# Fitting an antibody to a comb jelly NPC2-like protein

The starting design is an antibody Fv set against strands and loops of the NPC intracellular cholesterol transporter 2-like protein from Bolinopsis microptera.

Target sequence: MVSPRTFLFLFFSLCVCYGVDLAHKDCGSTGEVIKVFSEDCADPVCKAKKGHSYQIQMEFKPAGQVTTLKALLYGVISGIPIPFPLPQPDGCVACGNVCPISAATDSTYSAALKVESAYPAIKIVSRWILQDQDSVKVICIEIPVVIIS

Starting design: VH: EVQLQESGPSLVKPSQTLSLTCSVTGDSITDDVWSWIRKFPGNKLEYMGYIFYSGFTFYHPSLKSRISITRDTSKNQYYLQLNSVTTEDTATYYCARGDMDYWGQGTSVTVSS VL: DIVLTQSPATLSVTPGDSVSLSCRASQSIHTYLHWYQQKSHESPRLLIKYDNKRASGIPSRFSGSGSGTDFTLSINSVETEDFGMYFCQQSSGELITFGGGTKLEIK

Computed backbone of the complex, before any changes:
């Protein structure tokens, strides 16, 4: 007698406790940016090798209640924000967040990004935006990255 | 010295396709972002879209159903195609590099019967 | 869409005057605002990028200031070659937009 085997693949947003603090600049956050870091980077300006994946994690506190949270990623090339898809753009399911998120609640967003082999080996600025239900930028940060071969 | 130059027809009939070429010298279109912008009568500028060096394109939402931006890297040229034109597409068309630090001279296009 | 509103539509001045041109955004764009000059029968010329950074070769009489939603282009001691159209442009959103322009003309 053979029992059915069920493979349950739970979607997990991998959130870590430590890593290298990443250099970043604010681009209009209404919330408080607490920490931006990666366990996959060796330097504050991450040197991201083609074909590898890099986790970027940000810890923050929203200024008001957040009922929905949408994450967006752009590569800024010559001042033009080029959209890049995120594997999990819903910030309400990331890192154990439960929406609604009350004001000033410690919150986390994390994404693992694969550096595609077709990307050029250049210095880019990644722009990360977390938007609430009113399209208010709870977080807007720019993180420099060097793509290497 | 980087130079961009637009070429194509100056007169197009309504419902036809407008096709323009941007020829680039002094730089390679396999780097950076390459844009099309137009200026309507009355000095209104509209950003139409870009082609990124990976081949990825972005189009103005109001044009998305009828615009195409393509390239030929062997000729160092990129192209604008605008389908189903109307008199409201009458404008001067510009190509531009990256942060729009270099623009072509512009080409005037009239859409008229 | 992010709407940029430029004022005044026309500004009449005498060479040597100092002037300010306004650009207001419909939502915050932080410092992602750029300024262009366009003279008759010429292509637009980049003057200022990222609110206050002069492009290469731009005279120091041009300066930018502001942030968020309210931005200003200042021209100290206007010269005769400065007359023409001035446009602001934002790159905060996915869709790049331009302001309606300010015409700087001789009084």
């Amino acid at each position: 007698m053979v029992s059915p085997r069920t493979f349950l693949f739970l979607f997990f947003s991998l959130c870590v406790c430590y890593g290298v603090d990443l250099a970043h600049k604010d681009c209009g956050s209404t919330g408080e940016v607490i920490k931006v870091f990666s366990e996959d980077c060796a330097d504050p300006v991450c040197k991201a090798k083609k074909g590898h994946s890099y986790q970027i994690q940000m810890e923050f506190k929203p200024a008001g209640q957040v009922t929905t949270l949408k994450a967006l990623l752009y590569g800024v090339i010559s001042g033009i924000p080029i959209p890049f898809p995120l594997p999990q753009p819903d910030g309400c399911v990331a890192c154990g967040n439960v929406c609604p998120i009350s004001a000033a609640t410690d919150s986390t967003y994390s994404a693992a990004l694969k550096v595609e082999s077709a990307y050029p080996a250049i210095k880019i600025v990644s722009r990360w935006i977390l938007q609430d239900q009113d399209s208010v930028k709870v977080i807007c940060i720019e993180i420099p990255v060097v793509i290497i071969s | 010295e980087v130079q961009l130059q637009e070429s194509g027809p100056s007169l197009v009939k309504p419902s036809q396709t407008l096709s323009l070429t941007c020829s680039v010298t002094g730089d390679s279109i396999t780097d950076d972002v390459w844009s099309w912008i137009r200026k309507f009568p009355g000095n209104k500028l509209e950003y139409m879209g870009y082609i990124f060096y990976s081949g990825f394109t972005f189009y103005h939402p109001s044009l998305k159903s009828r615009i195409s931006i393509t390239r030929d890297t062997s000729k160092n040229q990129y192209y604008l195609q605008l389908n189903s034109v109307t008199t409201e597409d009458t404008a001067t068309y510009y190509c531009a590099r990256g942060d729009m630090d270099y623009w072509g001279q512009g080409t005037s296009v009239t859409v008229s019967s | 869409d992010i709407v940029l509103t430029q004022s005044p539509a026309t500004l009449s001045v005498t060479p040597g005057d100092s002037v300010s041109l306004s650009c207001r955004a419909s939502q915050s764009i932080h410092t992602y605002l750029h300024w262009y000059q366009q003279k008759s029968h010429e292509s637009p010329r980049l003057l200022i990028k990222y609110d206050n950074k002069r492009a290469s070769g731009i005279p120091s009489r041009f300066s930018g200031s502001g942030s968020g939603t309210d931005f200003t282009l200042s021209i100290n001691s206007v010269e005769t070659e400065d007359f023409g159209m001035y446009f602001c442009q934002q790159s905060s959103g996915e869709l790049i937009t331009f302001g309606g322009g300010t015409k700087l003309e001789i009084k």

Every structure and binding change here is a computer prediction, with no experiment behind it. Numbering is sequential along each chain, and residues not marked VH or VL belong to the target.

VH Val33, Tyr50, Phe52 and Phe56 cover a hydrophobic patch formed by Ile77, Ile80 and Ile82. Nearby, VH Asp32 hydrogen-bonds to Ser78 and VH Tyr53 rests on Pro120. The VL side is more polar: VL Tyr32 hydrogen-bonds to Glu142, VL Ser91 to the Gly79 backbone, VL Ser92 to Lys137 and VL Glu94 to Tyr74.

## The Ser78 loop and its flanks

What does VH D99E do? Predicted binding is essentially unchanged. VH Glu99 lies against Ser78 just as the aspartate does, so the longer acid seems to offer nothing new. The starting design remains the running best.

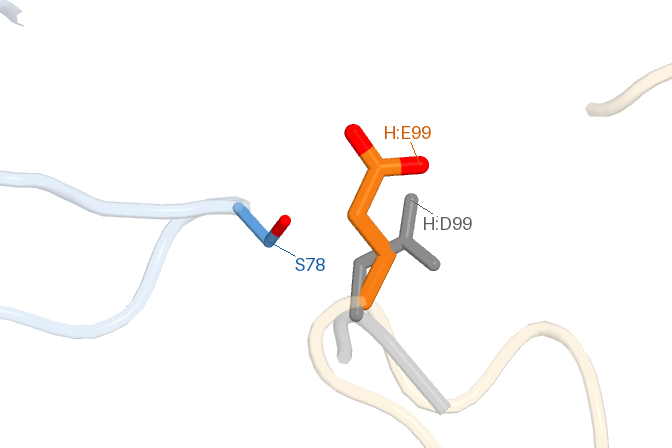
VH D99E beside Ser78, with the old side chain in gray, the new one in orange and the target in blue. Only one of the repeated predictions is pictured each time, with dashes for its possible hydrogen bonds; the text goes by what most predictions agree on, which may be fewer bonds.

How about VH Y50W + Y53R with VL Y32R + S91Y? The result is a large predicted loss, and the complex cannot be modelled reliably. All four original residues touch the target, including VH Tyr50 on Ile80 and Ile82 and VL Tyr32 on Cys27, Arg127 and Glu142. Crowding or repulsion from Arg127 is plausible, but no single change can be blamed.

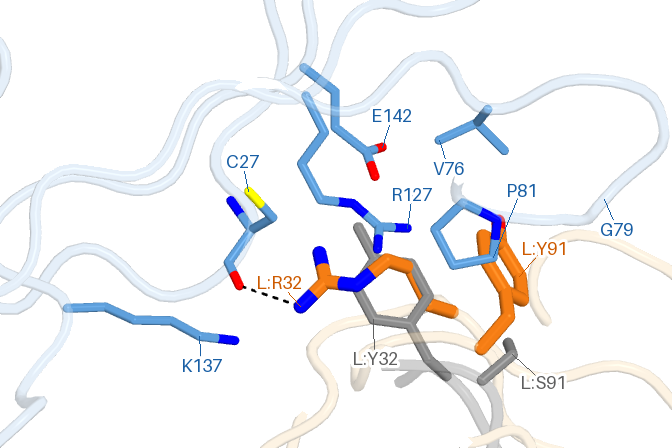
VL Y32R + S91Y among target residues including Gly79, Arg127 and Glu142.

## The VL loops, Cys27 and Arg127

What follows from VL S28R + S91L + G93E? Predicted affinity increases, and this variant becomes the running best. VL Leu91 trades the serine's hydrogen bond to Gly79 for light contact with Gly79, Ile80, Pro81 and Arg127, a largely nonpolar setting that may suit leucine. VL position 93 still only grazes Pro81, and VL position 28 has no lasting contact before or after.

Elsewhere, VL Tyr32 gains a hydrogen bond to Arg127, while VL Glu94 lets go of Tyr74. The three changes share the credit.

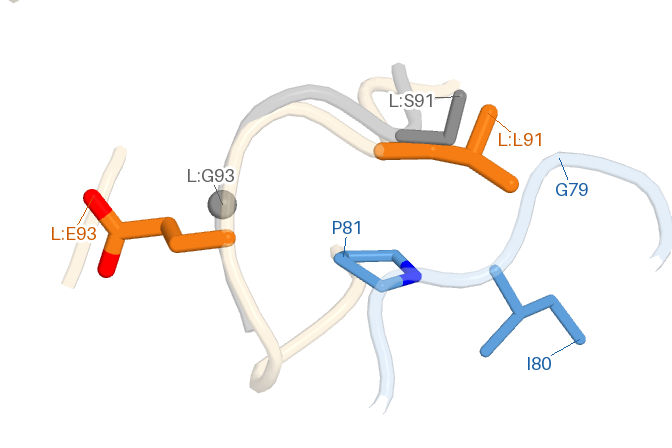
VL S91L + G93E next to Gly79, Ile80 and Pro81.

What is the effect of VL H30S alone? It is predicted to destabilize the complex, so the histidine stays. Both residues sit against Cys27, but the ring probably covers more of that loop than a small serine can. Farther off, VH Phe56 loses Ile82, and VH Asp99 gains a backbone hydrogen bond to Ser78.

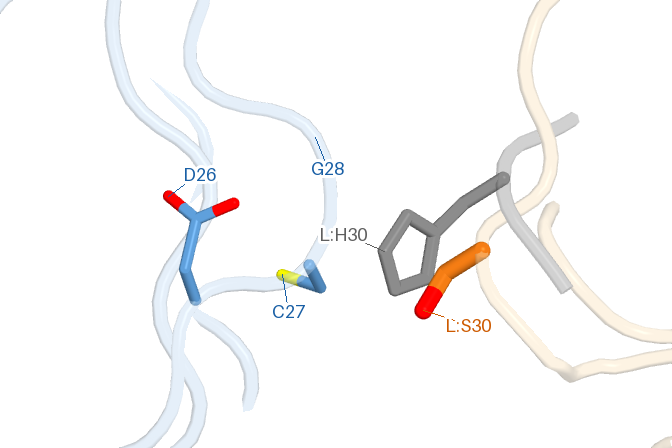
VL H30S beside Asp26, Cys27 and Gly28.

And VL S92L? Predicted binding holds about level, and the change is not kept. Where the serine only brushes Pro81, Arg127 and Lys137, VL Leu92 presses against the latter two and hydrogen-bonds to Arg127 through its backbone. Other hydrogen bonds appear, but VL Tyr32 loses its own to Arg127. More contact need not mean tighter predicted binding.

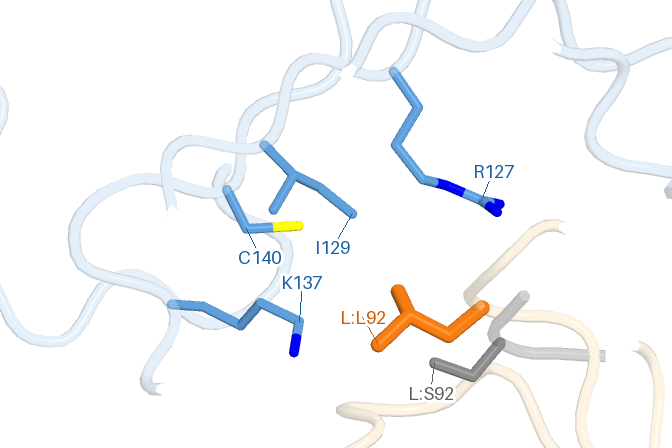
VL S92L near Arg127, Ile129, Lys137 and Cys140.

Where does VL H30S + L91D + S92Y lead? Predicted affinity decreases sharply, leaving no trustworthy structure to inspect. The variant repeats the unfavorable VL Ser30, puts a charge where VL Leu91 meets Ile80 and Pro81, and adds bulk at VL position 92. Any of these could contribute.

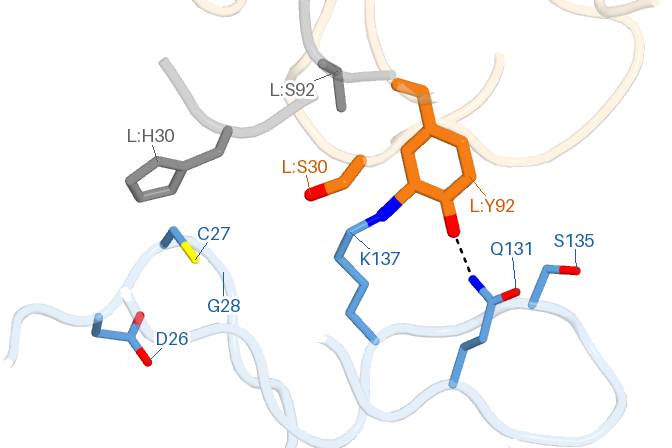
VL H30S + S92Y with target residues including Cys27, Gln131 and Lys137.

## The isoleucine patch

What does VH V33I bring? There is no appreciable change in predicted binding, so valine stays. VH Ile33 keeps Ile77 and Ile80 and also reaches Ile82. Either branched hydrophobic residue appears to serve this patch.

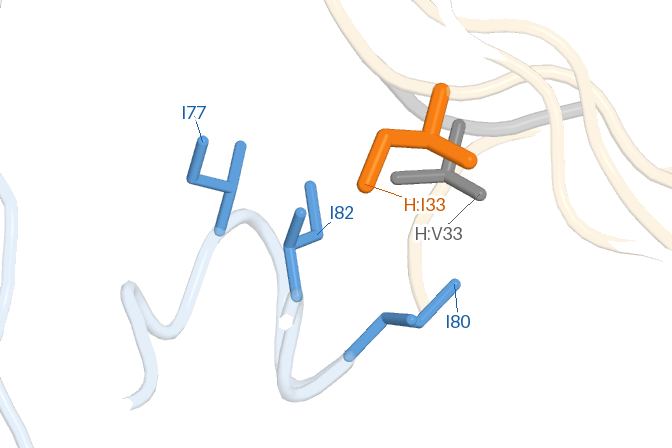
VH V33I against Ile77, Ile80 and Ile82.

How does VH D32Q + V33A + G98T fare? It gives a predicted loss and is set aside. VH Gln32 only skims Ser78, without the aspartate's hydrogen bond, and VH Ala33 falls short of Ile77 and Ile80. VH Thr98 meets Ile80 more firmly than glycine does, apparently too little to compensate.

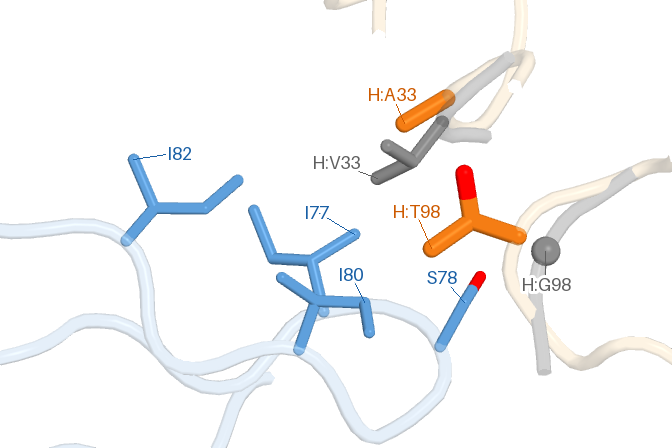
VH V33A + G98T near Ile77, Ser78, Ile80 and Ile82.

What about VL R28S + H30S + I96L? Predicted binding is reduced, and the running best stands. VL Leu96 lies on Ile80 as the isoleucine does, and VL Ser28 picks up a faint contact with Lys137. VL Ser30 has only a tenuous hold on Cys27 and, being unfavorable alone, may account for the result.

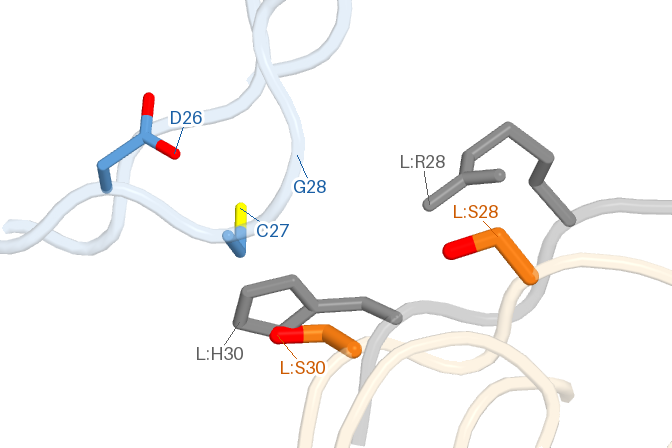
VL R28S + H30S near Asp26, Cys27 and Gly28.

What happens with VH V33W + Y53F + D99F and VL E94Q? Predicted binding is greatly reduced, and the Fv's placement becomes uncertain. The original residues contact the isoleucine patch, Pro120, Ser78 and Pro83, respectively. Large rings at VH positions 33 and 99 may not fit, though neither is tested alone.

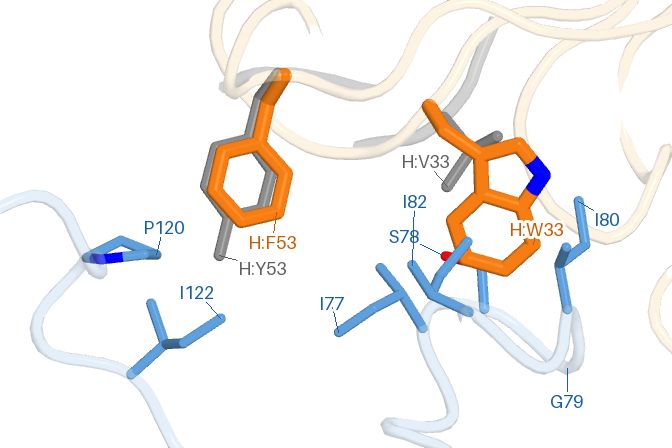
VH V33W + Y53F, laid onto the earlier design's pose, with target residues including Ile77, Ile80 and Pro120.

## Around Pro81, Arg127 and Lys137

What comes of VH F56K with VL H30S + L91E + S92Y? This variant is predicted to destabilize the complex severely, and no dependable binding geometry emerges. It removes the VH Phe56 ring from Ile82 and the VL His30 ring from Cys27, while again pairing an acid at VL position 91 with tyrosine at 92. Their separate effects are unknown.

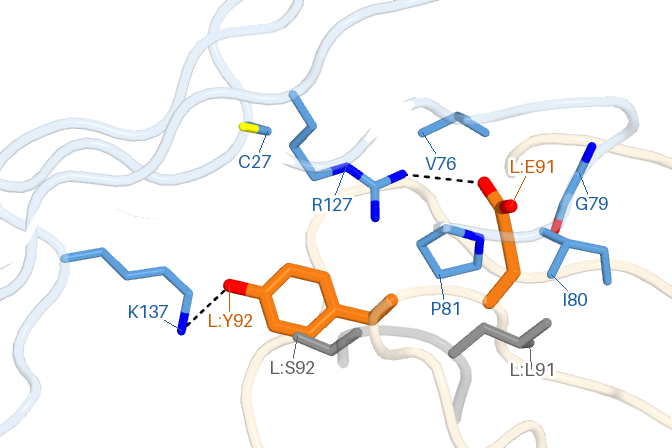
VL L91E + S92Y among target residues including Pro81, Arg127 and Lys137.

How does VL R28S + D51A + L91E + I96L compare? Predicted affinity decreases steeply, so the running best stays. VL Glu91 forms a salt bridge with Arg127 and lies against Gly79 and Pro81, while VL Leu96 loosens on Ile80. VL positions 28 and 51 make no lasting contact. Shielding a carboxylate from water may cost more than the salt bridge repays, but the other changes prevent a firm verdict.

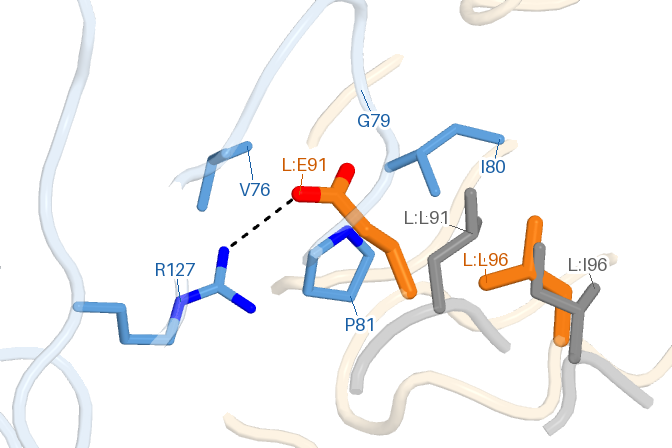
VL L91E + I96L near Gly79, Ile80, Pro81 and Arg127.

What does VL S92D do on its own? Predicted binding is improved, making this the running best. In place of the serine's glancing contacts, VL Asp92 hydrogen-bonds to Arg127 through its backbone. Leucine makes that bond too without a predicted gain, so the likelier benefit is negative charge near Arg127 and Lys137.

Around it, VL Tyr32 gives up Cys27 and its hydrogen bond to Arg127 for contact with Val76 and Gly79, and VH Phe52 reaches Phe84.

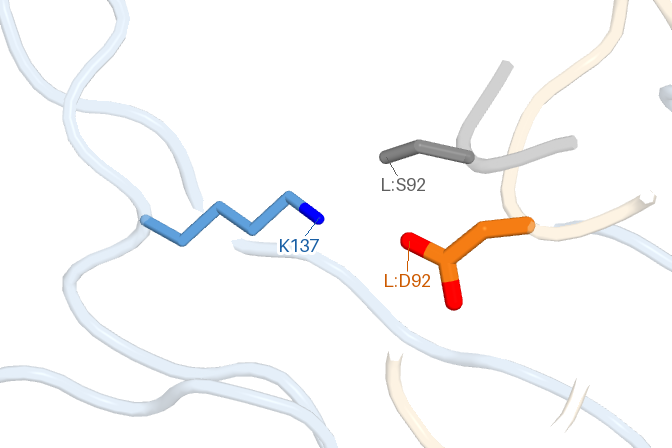
VL S92D beside Lys137.

## The rim near Ala118

What is the outcome of VH S54A + F58N + D101A with VL D51A? It is a predicted gain, and all four changes are kept. None of the original residues touches the target consistently. Now VH Ala54 grazes Ala118 and VH Asn58 grazes Pro83, while the other two remain out of contact.

VH Phe52 moves from Phe84 to Pro120, and VL Tyr32 recovers Cys27 and its hydrogen bond to Arg127. However, VH Phe56 leaves Pro83 and VH Asp99 leaves Ser78. These mixed shifts do not clearly explain the result.

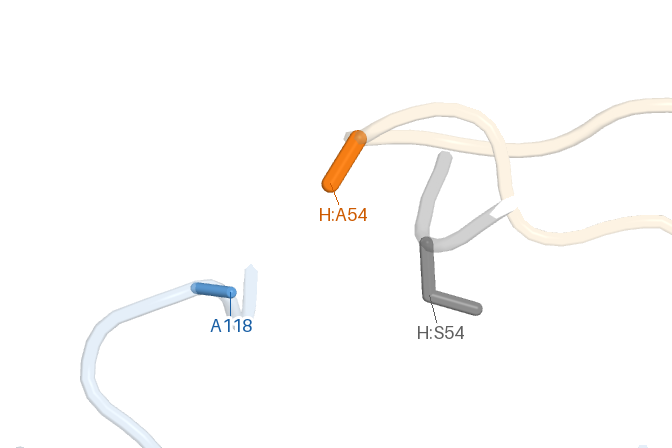
VH S54A next to Ala118.

## What this target wants

That variant is the best overall, with a confidently modelled interface and a large predicted gain over the start. It carries VH S54A + F58N + D101A and VL S28R + D51A + S91L + S92D + G93E.

Best design: VH: EVQLQESGPSLVKPSQTLSLTCSVTGDSITDDVWSWIRKFPGNKLEYMGYIFYAGFTNYHPSLKSRISITRDTSKNQYYLQLNSVTTEDTATYYCARGDMAYWGQGTSVTVSS VL: DIVLTQSPATLSVTPGDSVSLSCRASQRIHTYLHWYQQKSHESPRLLIKYANKRASGIPSRFSGSGSGTDFTLSINSVETEDFGMYFCQQLDEELITFGGGTKLEIK

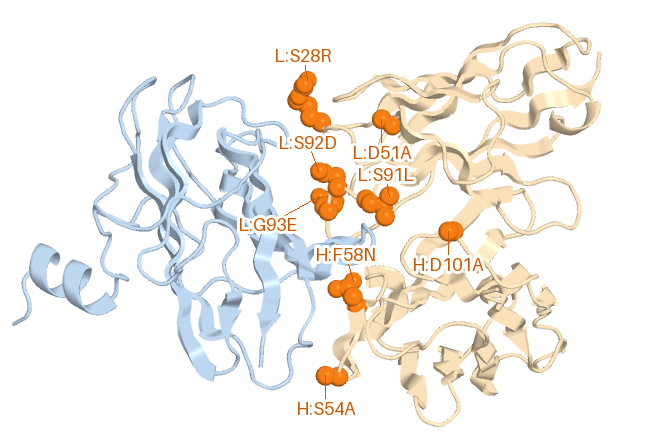
The whole complex, with the target in pale blue, the binder in pale orange and side chains that differ from the start as orange spheres.

The predictions favor hydrophobic cover for Ile77, Ile80 and Ile82: valine or isoleucine at VH position 33, alongside VH Tyr50, VH Phe52 and VL Ile96. In the best design, the rings of VH Tyr53 and Phe56 lie along the Ala118–Pro120 loop, and VH Asp32 hydrogen-bonds to Ser78.

On the polar side, they favor VL His30 against Cys27, VL Tyr32 hydrogen-bonded to Arg127 and Glu142, and VL Asp92, which now forms a salt bridge with Lys137. VL Glu94 rests on Pro83, and its neighbor across the loop, VL position 91, does well as leucine.

The clearest change to avoid is shrinking VL His30 to serine. With evidence only from combined changes, the predictions also discourage acids at VL position 91, tyrosine at VL 91 or 92, and alanine or tryptophan at VH 33.